# Variants of an antibody Fv against Fe2+ transport system protein A

The starting design was an antibody Fv modelled against a largely helical face of Fe2+ transport system protein A. All structures and shifts in binding described here were computed, and none was checked by experiment.

Target sequence: MDLSHVSTHQKVLIKAIHAQNVLKKRLLSLGLSVGKTVEVVETSLQKNTIKLALGFSSVALRLEEAKLIEVEALS

Starting design: VH: QVQLQQSGPRLVRPSQTLSLTCAISGDSISSGLRDWSWIRQSPSRGLEWLGRTDSFLGWTNDYAVSVKSRITVNPDTSRNQFTLQLNSVTPEDTALYYCARTSQLPPPSGFDYWGQGTLVTVSS VL: QSALTQPASVSGSPGQSITISCTGTSSDIGKYDDVSWYQQHPDKAPKVLLYDVSKRPSGVSSRFSGSKSGNTASLTISGLQAEDQADYHCSSDADGYEVVFGGGTKLTVL

Modelled complex:
Amino acid sequence: MDLSHVSTHQKVLIKAIHAQNVLKKRLLSLGLSVGKTVEVVETSLQKNTIKLALGFSSVALRLEEAKLIEVEALS
Amino acid sequence: QVQLQQSGPRLVRPSQTLSLTCAISGDSISSGLRDWSWIRQSPSRGLEWLGRTDSFLGWTNDYAVSVKSRITVNPDTSRNQFTLQLNSVTPEDTALYYCARTSQLPPPSGFDYWGQGTLVTVSS
Amino acid sequence: QSALTQPASVSGSPGQSITISCTGTSSDIGKYDDVSWYQQHPDKAPKVLLYDVSKRPSGVSSRFSGSKSGNTASLTISGLQAEDQADYHCSSDADGYEVVFGGGTKLTVL
């Protein structure tokens, strides 16, 4: 499944990043890489964004960007 | 039907600032799935990528090392356009200037839309 | 000086195949799989032929194919046609979030 469909407070493992070129490089520079575990901490329907926790930091993505990140649920 | 429409002066004096505008229709400059570039072409150097802007996690710019000290690329979300400013121009900056889009929409396709080109002459 | 090296010109006869090379370094072509190829007819903007080394956008003929080995990417045009006579440019992502282009290759169809 992709990251845009993950529920708030769920932890997921990043399995693949389908973004290419500059967008992929920017995602990696934010710490979003294959094998990383992230938690969805907030979603915004008005802004079409998803906020992720990565340890002590957080990252906000647009849902269209999150659709390029393939994940697996951790349970 | 994405279109990139360029505008700006075609003659610039040495030491002045070259300013060009690229107006976007059929797409949004604010999309996190696109980036927006300026590329120039001259007989002696061919195609040369100058810089880009994109809205991923706020506005980010990247510039070619060769022009990094003189270039600014600015988005204007209210007018759905972006600009090139190249300071302190010399005759070496005479070229045909293009704006162009890259898209992450599946399938990705490199620079898939280009402006019509603006020939800028730098001369006294 | 372009960052990527292409032959200045190539030629071929109708129906033949030709290959245009694009040689870079381990900091661009050798590192990233984001090589693109562009066709440019006189007085026109470039048009993308291939992206990600070998992928074709919708509407681009299968006569255009691409490959990469080490620091060199290649564009192959099979079944040459008169309308293939144009300039051809390669590009690659490079370190520092840059994009670099080749110097261009003029294809003449004889």
């Amino acid at each position: 499944m992709d990251l845009s469909h993950v529920s708030t407070h769920q932890k997921v493992l990043i399995k693949a990043i389908h973004a290419q070129n500059v967008l992929k490089k920017r995602l990696l520079s934010l710490g979003l890489s294959v094998g990383k575990t992230v938690e969805v901490v907030e979603t915004s329907l008005q802004k079409n964004t998803i906020k992720l926790a990565l340890g002590f930091s957080s990252v906000a993505l647009r849902l269209e960007e999150a659709k390029l990140i393939e994940v697996e649920a951790l349970s | 039907q994405v279109q990139l429409q360029q505008s700006g002066p075609r003659l610039v004096r040495p030491s002045q600032t070259l300013s060009l505008t690229c107006a976007i229709s059929g797409d949004s400059i604010s999309s996190g799935l696109r980036d927006w570039s300026w590329i120039r072409q001259s007989p002696s150097r061919g195609l040369e990528w100058l810089g880009r802007t994109d809205s991923f996690l706020g506005w980010t710019n990247d510039y070619a090392v060769s022009v990094k000290s003189r270039i600014t690329v600015n988005p204007d979300t209210s007018r759905n356009q972006f600009t090139l400013q190249l300071n302190s121009v010399t005759p070496e900056d005479t070229a045909l200037y293009y704006c162009a889009r890259t898209s992450q929409l599946p399938p990705p396709s490199g620079f898939d839309y280009w402006g019509q080109g603006t020939l800028v002459t730098v001369s006294s | 000086q372009s960052a990527l090296t292409q032959p200045a010109s190539v030629s071929g006869s109708p129906g033949q195949s030709i290959t245009i090379s694009c040689t870079g370094t381990s900091s661009d072509i050798g590192k990233y799989d984001d090589v693109s190829w562009y066709q440019q007819h006189p007085d026109k903007a470039p048009k993308v032929l291939l992206y990600d080394v070998s992928k074709r956008p919708s509407g681009v003929s299968s006569r255009f194919s691409g490959s990469k080995s080490g620091n060199t990417a290649s564009l192959t045009i099979s079944g040459l046609q008169a309308e293939d006579q144009a300039d051809y440019h390669c590009s690659s992502d490079a370190d520092g979030y840059e994009v670099v282009f080749g110097g261009g290759t003029k294809l003449t169809v004889l």

Residues are numbered sequentially along each chain, without an antibody numbering scheme. VH F56 and L57 lay against the target helix bearing L23, R26 and L30, while VH D54 and D62 formed salt bridges with R26. VH R52 rested on target V22, close to the like charge of R26, and the VH loop around S30 to L33 met target R62 and E64. VH Q104 and VL D52 hydrogen-bonded to target Q20. VL Y32 and Y97 lay against target K25, which formed a salt bridge with VL D93.

1. The first mutant combined VH G32Y with VL D34Q and Y97P, and predicted binding was reduced relative to the start. Originally, the glycine backbone hydrogen-bonded to target E64, the aspartate touched N21 and the tyrosine lay on K25. The mutant could not be placed reliably, and no single change could be blamed. The start remained the current lead.

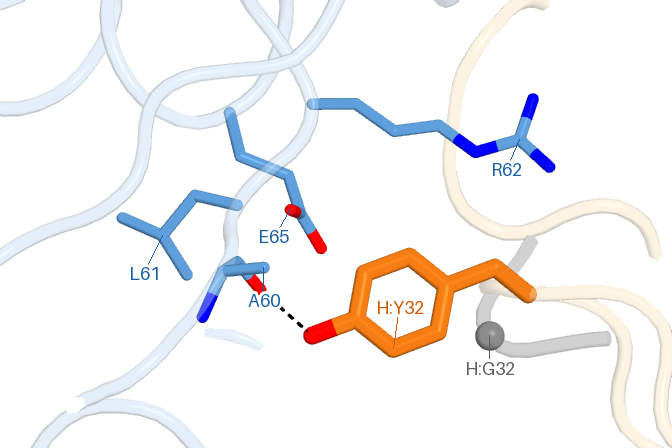
VH G32Y near target A60, L61, R62 and E65, with the old binder laid onto the new pose (old side chain gray, new orange, target blue). In every panel, a dashed line is a polar contact in that particular model; the text counts only contacts that most of the models share.

2. VH G32A greatly improved predicted binding. In place of glycine's backbone hydrogen bond to target E64, alanine nestled against R62, E64 and E65. Elsewhere, VH S55 gained a contact with target R62, VH L105 with L68 and VL D93 with N21. The methyl group probably filled a small gap and may have steadied the loop. This mutant became the current lead.

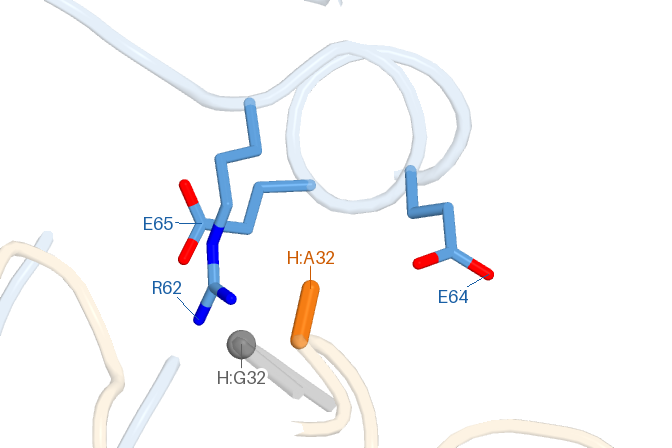
VH G32A with target R62, E64 and E65.

3. With VL V99W, predicted binding was essentially unchanged. Valine had made no lasting contact, whereas tryptophan touched target N21 and hydrogen-bonded to it. VL D34 lost its own contact with N21, possibly cancelling the gain, and VH L33 replaced L105 against target L68. The change was set aside.

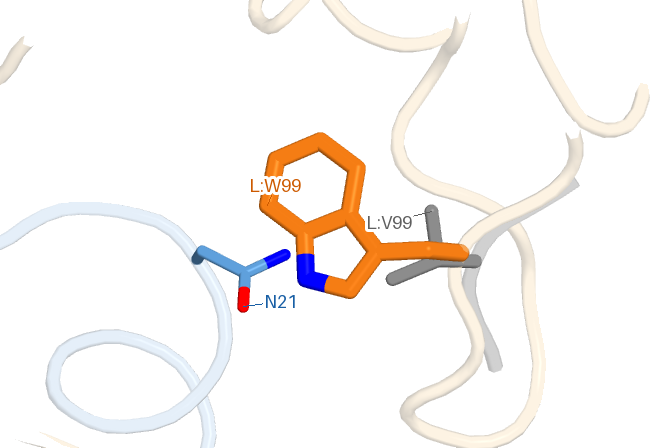
VL V99W beside target N21.

4. VL D93N sharply reduced predicted binding. Asparagine stayed against target N21 and added a hydrogen bond there, but the salt bridge to K25 was gone. In this background the charge pair seemed to be worth more than the new contacts, which included VH P108 on target Q20. The current lead kept its aspartate.

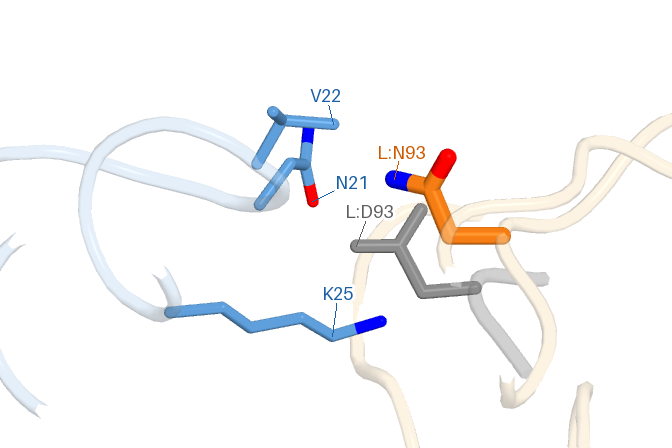
VL D93N with target N21, V22 and K25.

5. VH L105K left predicted binding about the same and was not adopted. Leucine had leaned on target L68, while lysine found no steady partner, suggesting that this hydrophobic contact contributed little.

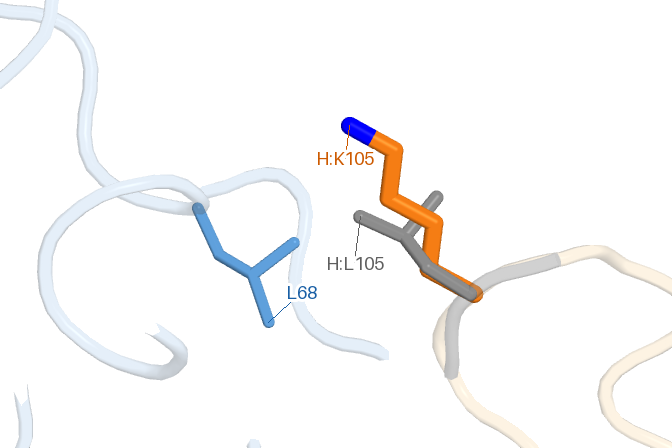
VH L105K near target L68.

6. After VH L57R, predicted binding was far below that of the current lead. Leucine had fitted against target R26, L27 and L30, and the mutant had no dependable pose. A positive charge was probably a poor match for two leucines and another arginine.

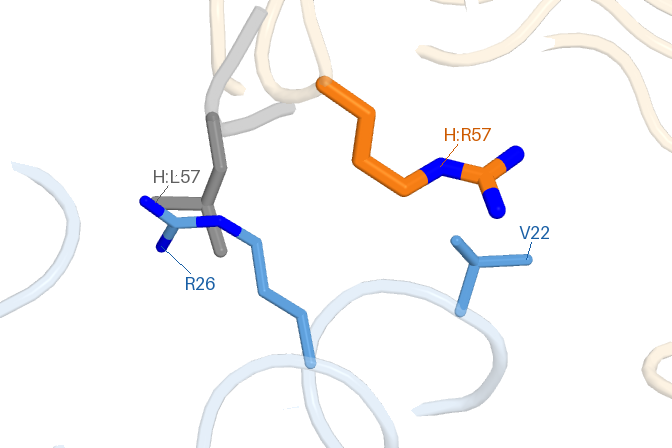
VH L57R with target V22 and R26, the old binder superimposed on the new pose.

7. VH S31K improved predicted binding. Serine and lysine both only grazed target R62, so direct contacts did not explain the gain. Longer-range attraction to the acidic target residues E64 and E65 was one possibility. The current lead now carried VH S31K and G32A.

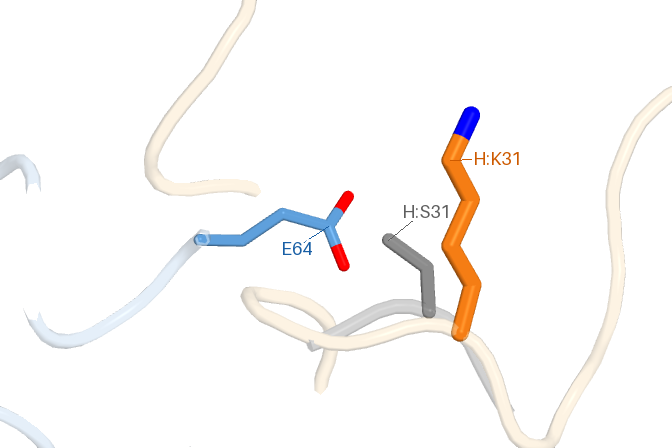
VH S31K near target E64.

8. Together, VH L33N, R52D and D54N greatly reduced predicted binding. The leucine had covered target E64, E65 and L68, the arginine had touched V22, and the aspartate had paired with R26. No trustworthy pose emerged. Any relief from removing a positive charge near R26 was apparently outweighed.

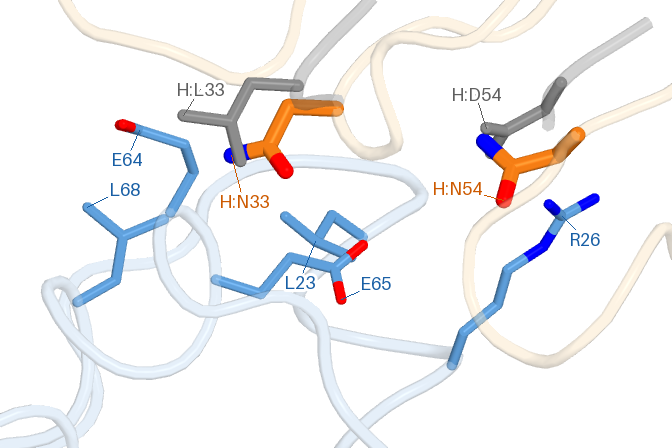
VH L33N and D54N with target L23, R26, E64, E65 and L68.

9. The mutant carrying VH S55F, F56R and S109T showed much reduced predicted binding, and its placement was uncertain. S55 had hydrogen-bonded to target R62, S109 had lacked a steady contact, and F56 had sat among target L23, R26, L27, L30, L61 and E65. Putting a charge in that largely hydrophobic site was a plausible cause, though it was not tested alone.

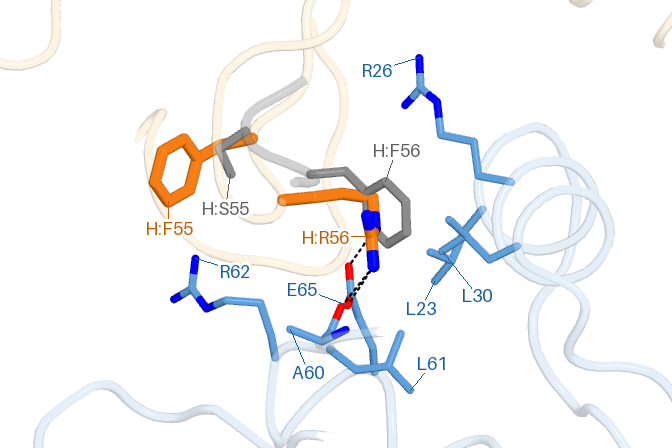
VH F56R and S55F with target L23, R26, L30, A60, L61, R62 and E65.

10. VH D54S made little difference to predicted binding. The salt bridge to target R26 became a hydrogen bond, and VH F56 lost touch with target L61. However, VH D35 formed a new salt bridge to R26, so one acid may have stood in for another. D54 was retained.

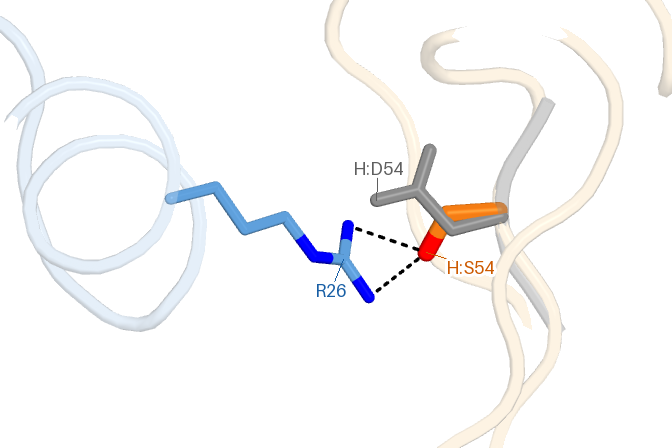
VH D54S beside target R26.

11. Combining VH A32V and L57Y with VL Y97H reduced predicted binding severely. The alanine had contacted target R62 and E64, the leucine L30, and the tyrosine V22 and K25. The larger VH side chains may have crowded the interface, but without a reliable pose or separate tests the cause remained open.

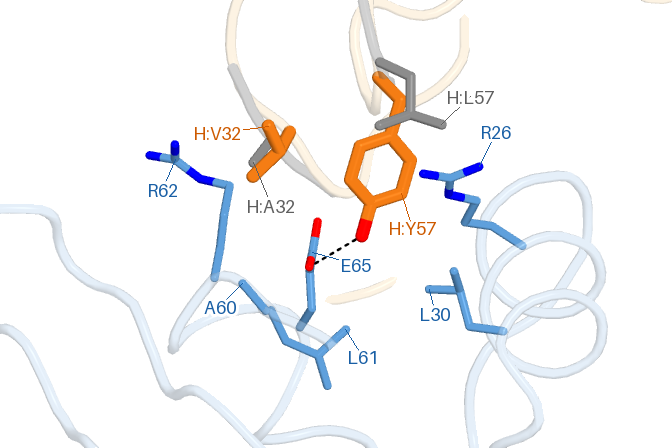
VH L57Y and A32V with target R26, L30, A60, L61, R62 and E65, the old binder overlaid on the new pose.

12. VH R52K caused a large reduction in predicted binding. Arginine had rested on target V22 despite the nearby R26, and the lysine mutant could not be positioned with confidence. Because the charge was preserved, arginine's reach or its flat guanidinium group probably mattered.

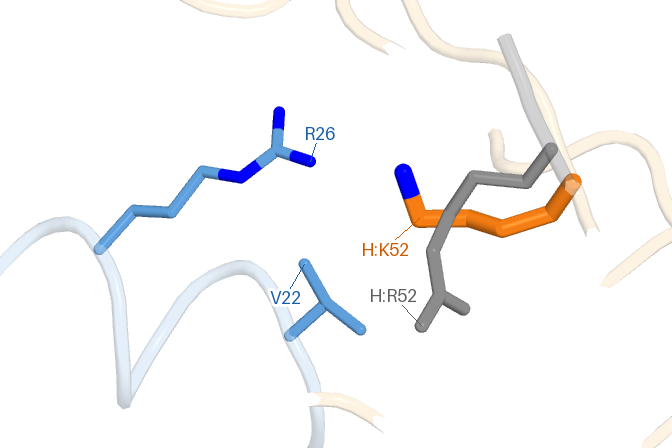
VH R52K with target V22 and R26.

13. With VH L33Y, R52W and S55E, predicted binding was greatly reduced. These changes replaced the leucine on target E64, E65 and L68, the arginine on V22 and the serine bonded to R62. Two bulky rings may have been hard to accommodate, but the pose was too uncertain to tell.

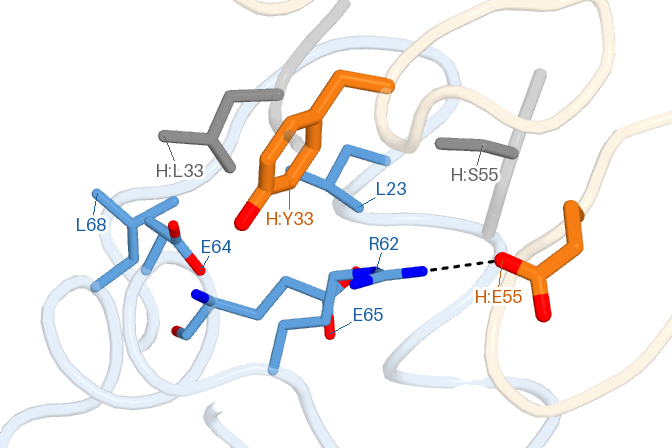
VH L33Y and S55E with target L23, R62, E64, E65 and L68.

14. VH T60E left predicted binding effectively unchanged. Glutamate kept threonine's contact with target R26 and added a salt bridge. With VH D54 and D62 already paired to that arginine, a third acid may have only repaid the cost of shedding its water. Threonine stayed.

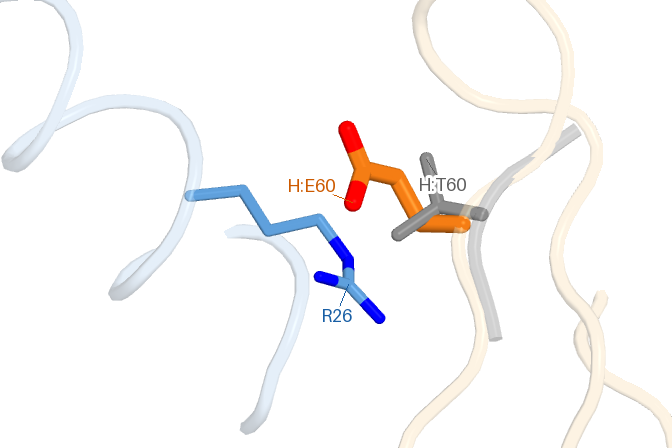
VH T60E beside target R26.

15. On its own, VH L33N greatly reduced predicted binding. Leucine had lain across target E64, E65 and L68, and asparagine yielded no convincing pose. A polar amide was presumably a poor substitute against L68 and the carbon stems of the glutamates. This change could have sufficed for the loss in mutant 8, although its partners there may also have contributed.

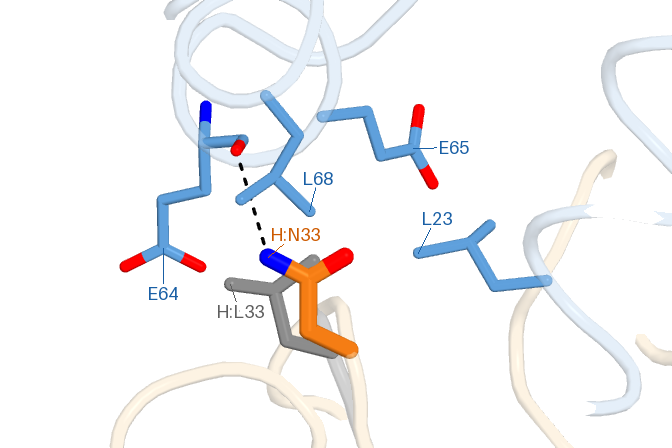
VH L33N with target L23, E64, E65 and L68.

16. VH S109A, joined by VL D93N and V99W, improved predicted binding. VL N93 still touched target N21 and held K25 by a hydrogen bond instead of a salt bridge, while VL W99 added packing against N21. Neither residue at VH 109 made steady contact. Since D93N alone had been very costly and V99W neutral, the changes appeared to depend on their context, which now also included VH K31. None could be credited separately, and all three entered the current lead.

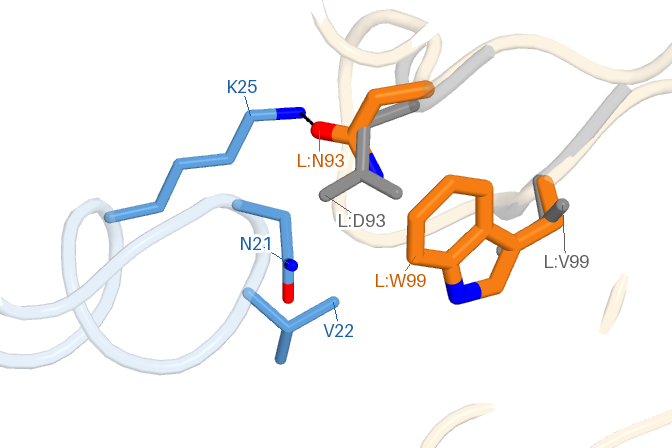
VL D93N and V99W with target N21, V22 and K25.

17. Predicted binding stayed about level with VH S30K. Both residues made a backbone hydrogen bond with target R62, and lysine added no contact, which probably explained the indifference. The change was not kept.

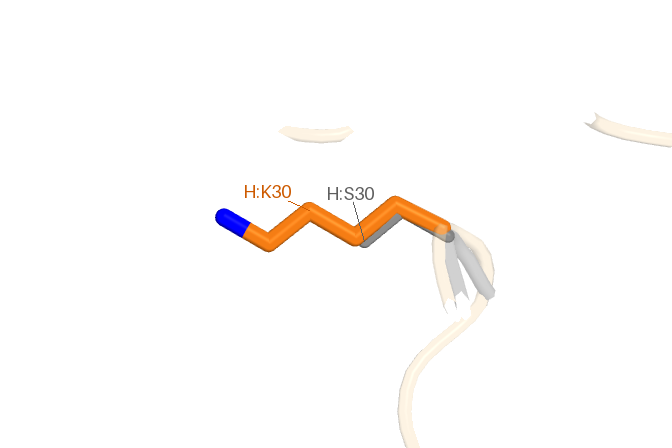
VH S30K, with no target residue near enough to be drawn.

18. VL Y97Q reduced predicted binding. Tyrosine had lain against target K25 and R26, whereas glutamine touched V22 and K25, and VH D54 gained packing against R26. The broad ring likely covered the long basic side chains better than a flexible amide could, and the current lead kept it.

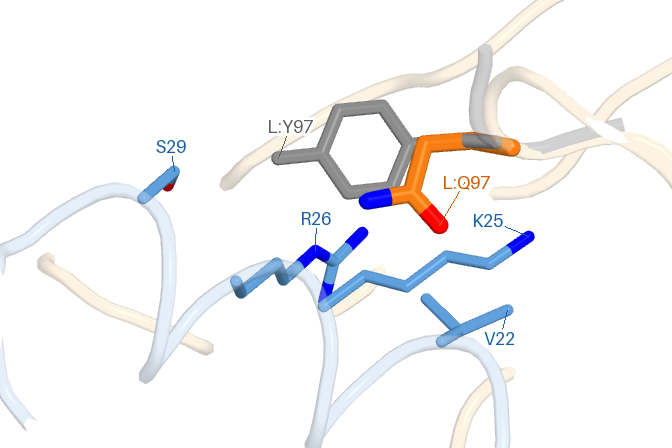
VL Y97Q with target V22, K25, R26 and S29.

The best design overall was mutant 16, carrying VH S31K, G32A and S109A with VL D93N and V99W. Its predicted binding was greatly improved over the start, and its interface was modelled with confidence.

Final design: VH: QVQLQQSGPRLVRPSQTLSLTCAISGDSISKALRDWSWIRQSPSRGLEWLGRTDSFLGWTNDYAVSVKSRITVNPDTSRNQFTLQLNSVTPEDTALYYCARTSQLPPPAGFDYWGQGTLVTVSS VL: QSALTQPASVSGSPGQSITISCTGTSSDIGKYDDVSWYQQHPDKAPKVLLYDVSKRPSGVSSRFSGSKSGNTASLTISGLQAEDQADYHCSSNADGYEWVFGGGTKLTVL

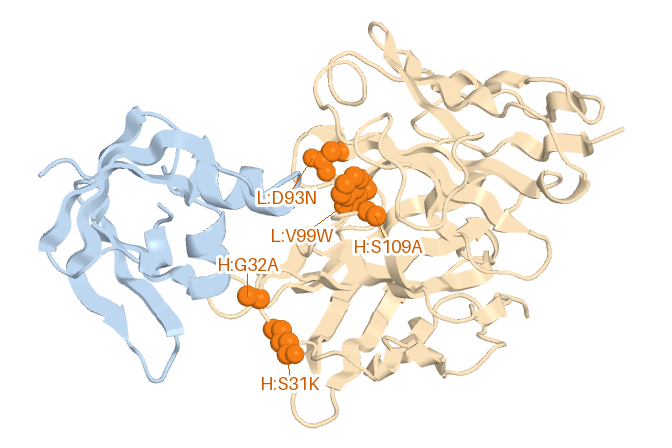
The whole final complex, with the target pale blue, the binder pale orange and side chains that differ from the start as orange spheres.

Against this target, the predictions favored hydrophobic residues at VH 56 and 57, here phenylalanine and leucine, over the patch formed by target L23, L27 and L30. Near target R62, E64 and E65, they favored a small alanine at VH 32, leucine at VH 33 and, for less clear reasons, lysine at VH 31. Target V22 was best served by arginine at VH 52, and R26 by nearby acids, although VH D54 was replaceable and an extra acid added nothing. Around target N21 and K25, the preference was for tyrosine at VL 97 and a polar partner at VL 93, where asparagine was favored only alongside VL W99 and VH A109.

The clearest things to avoid in the predictions were a positive charge at VH 57, a small polar residue at VH 33, lysine at VH 52, loss of the ring at VL 97 and removal of the VL 93 charge by itself.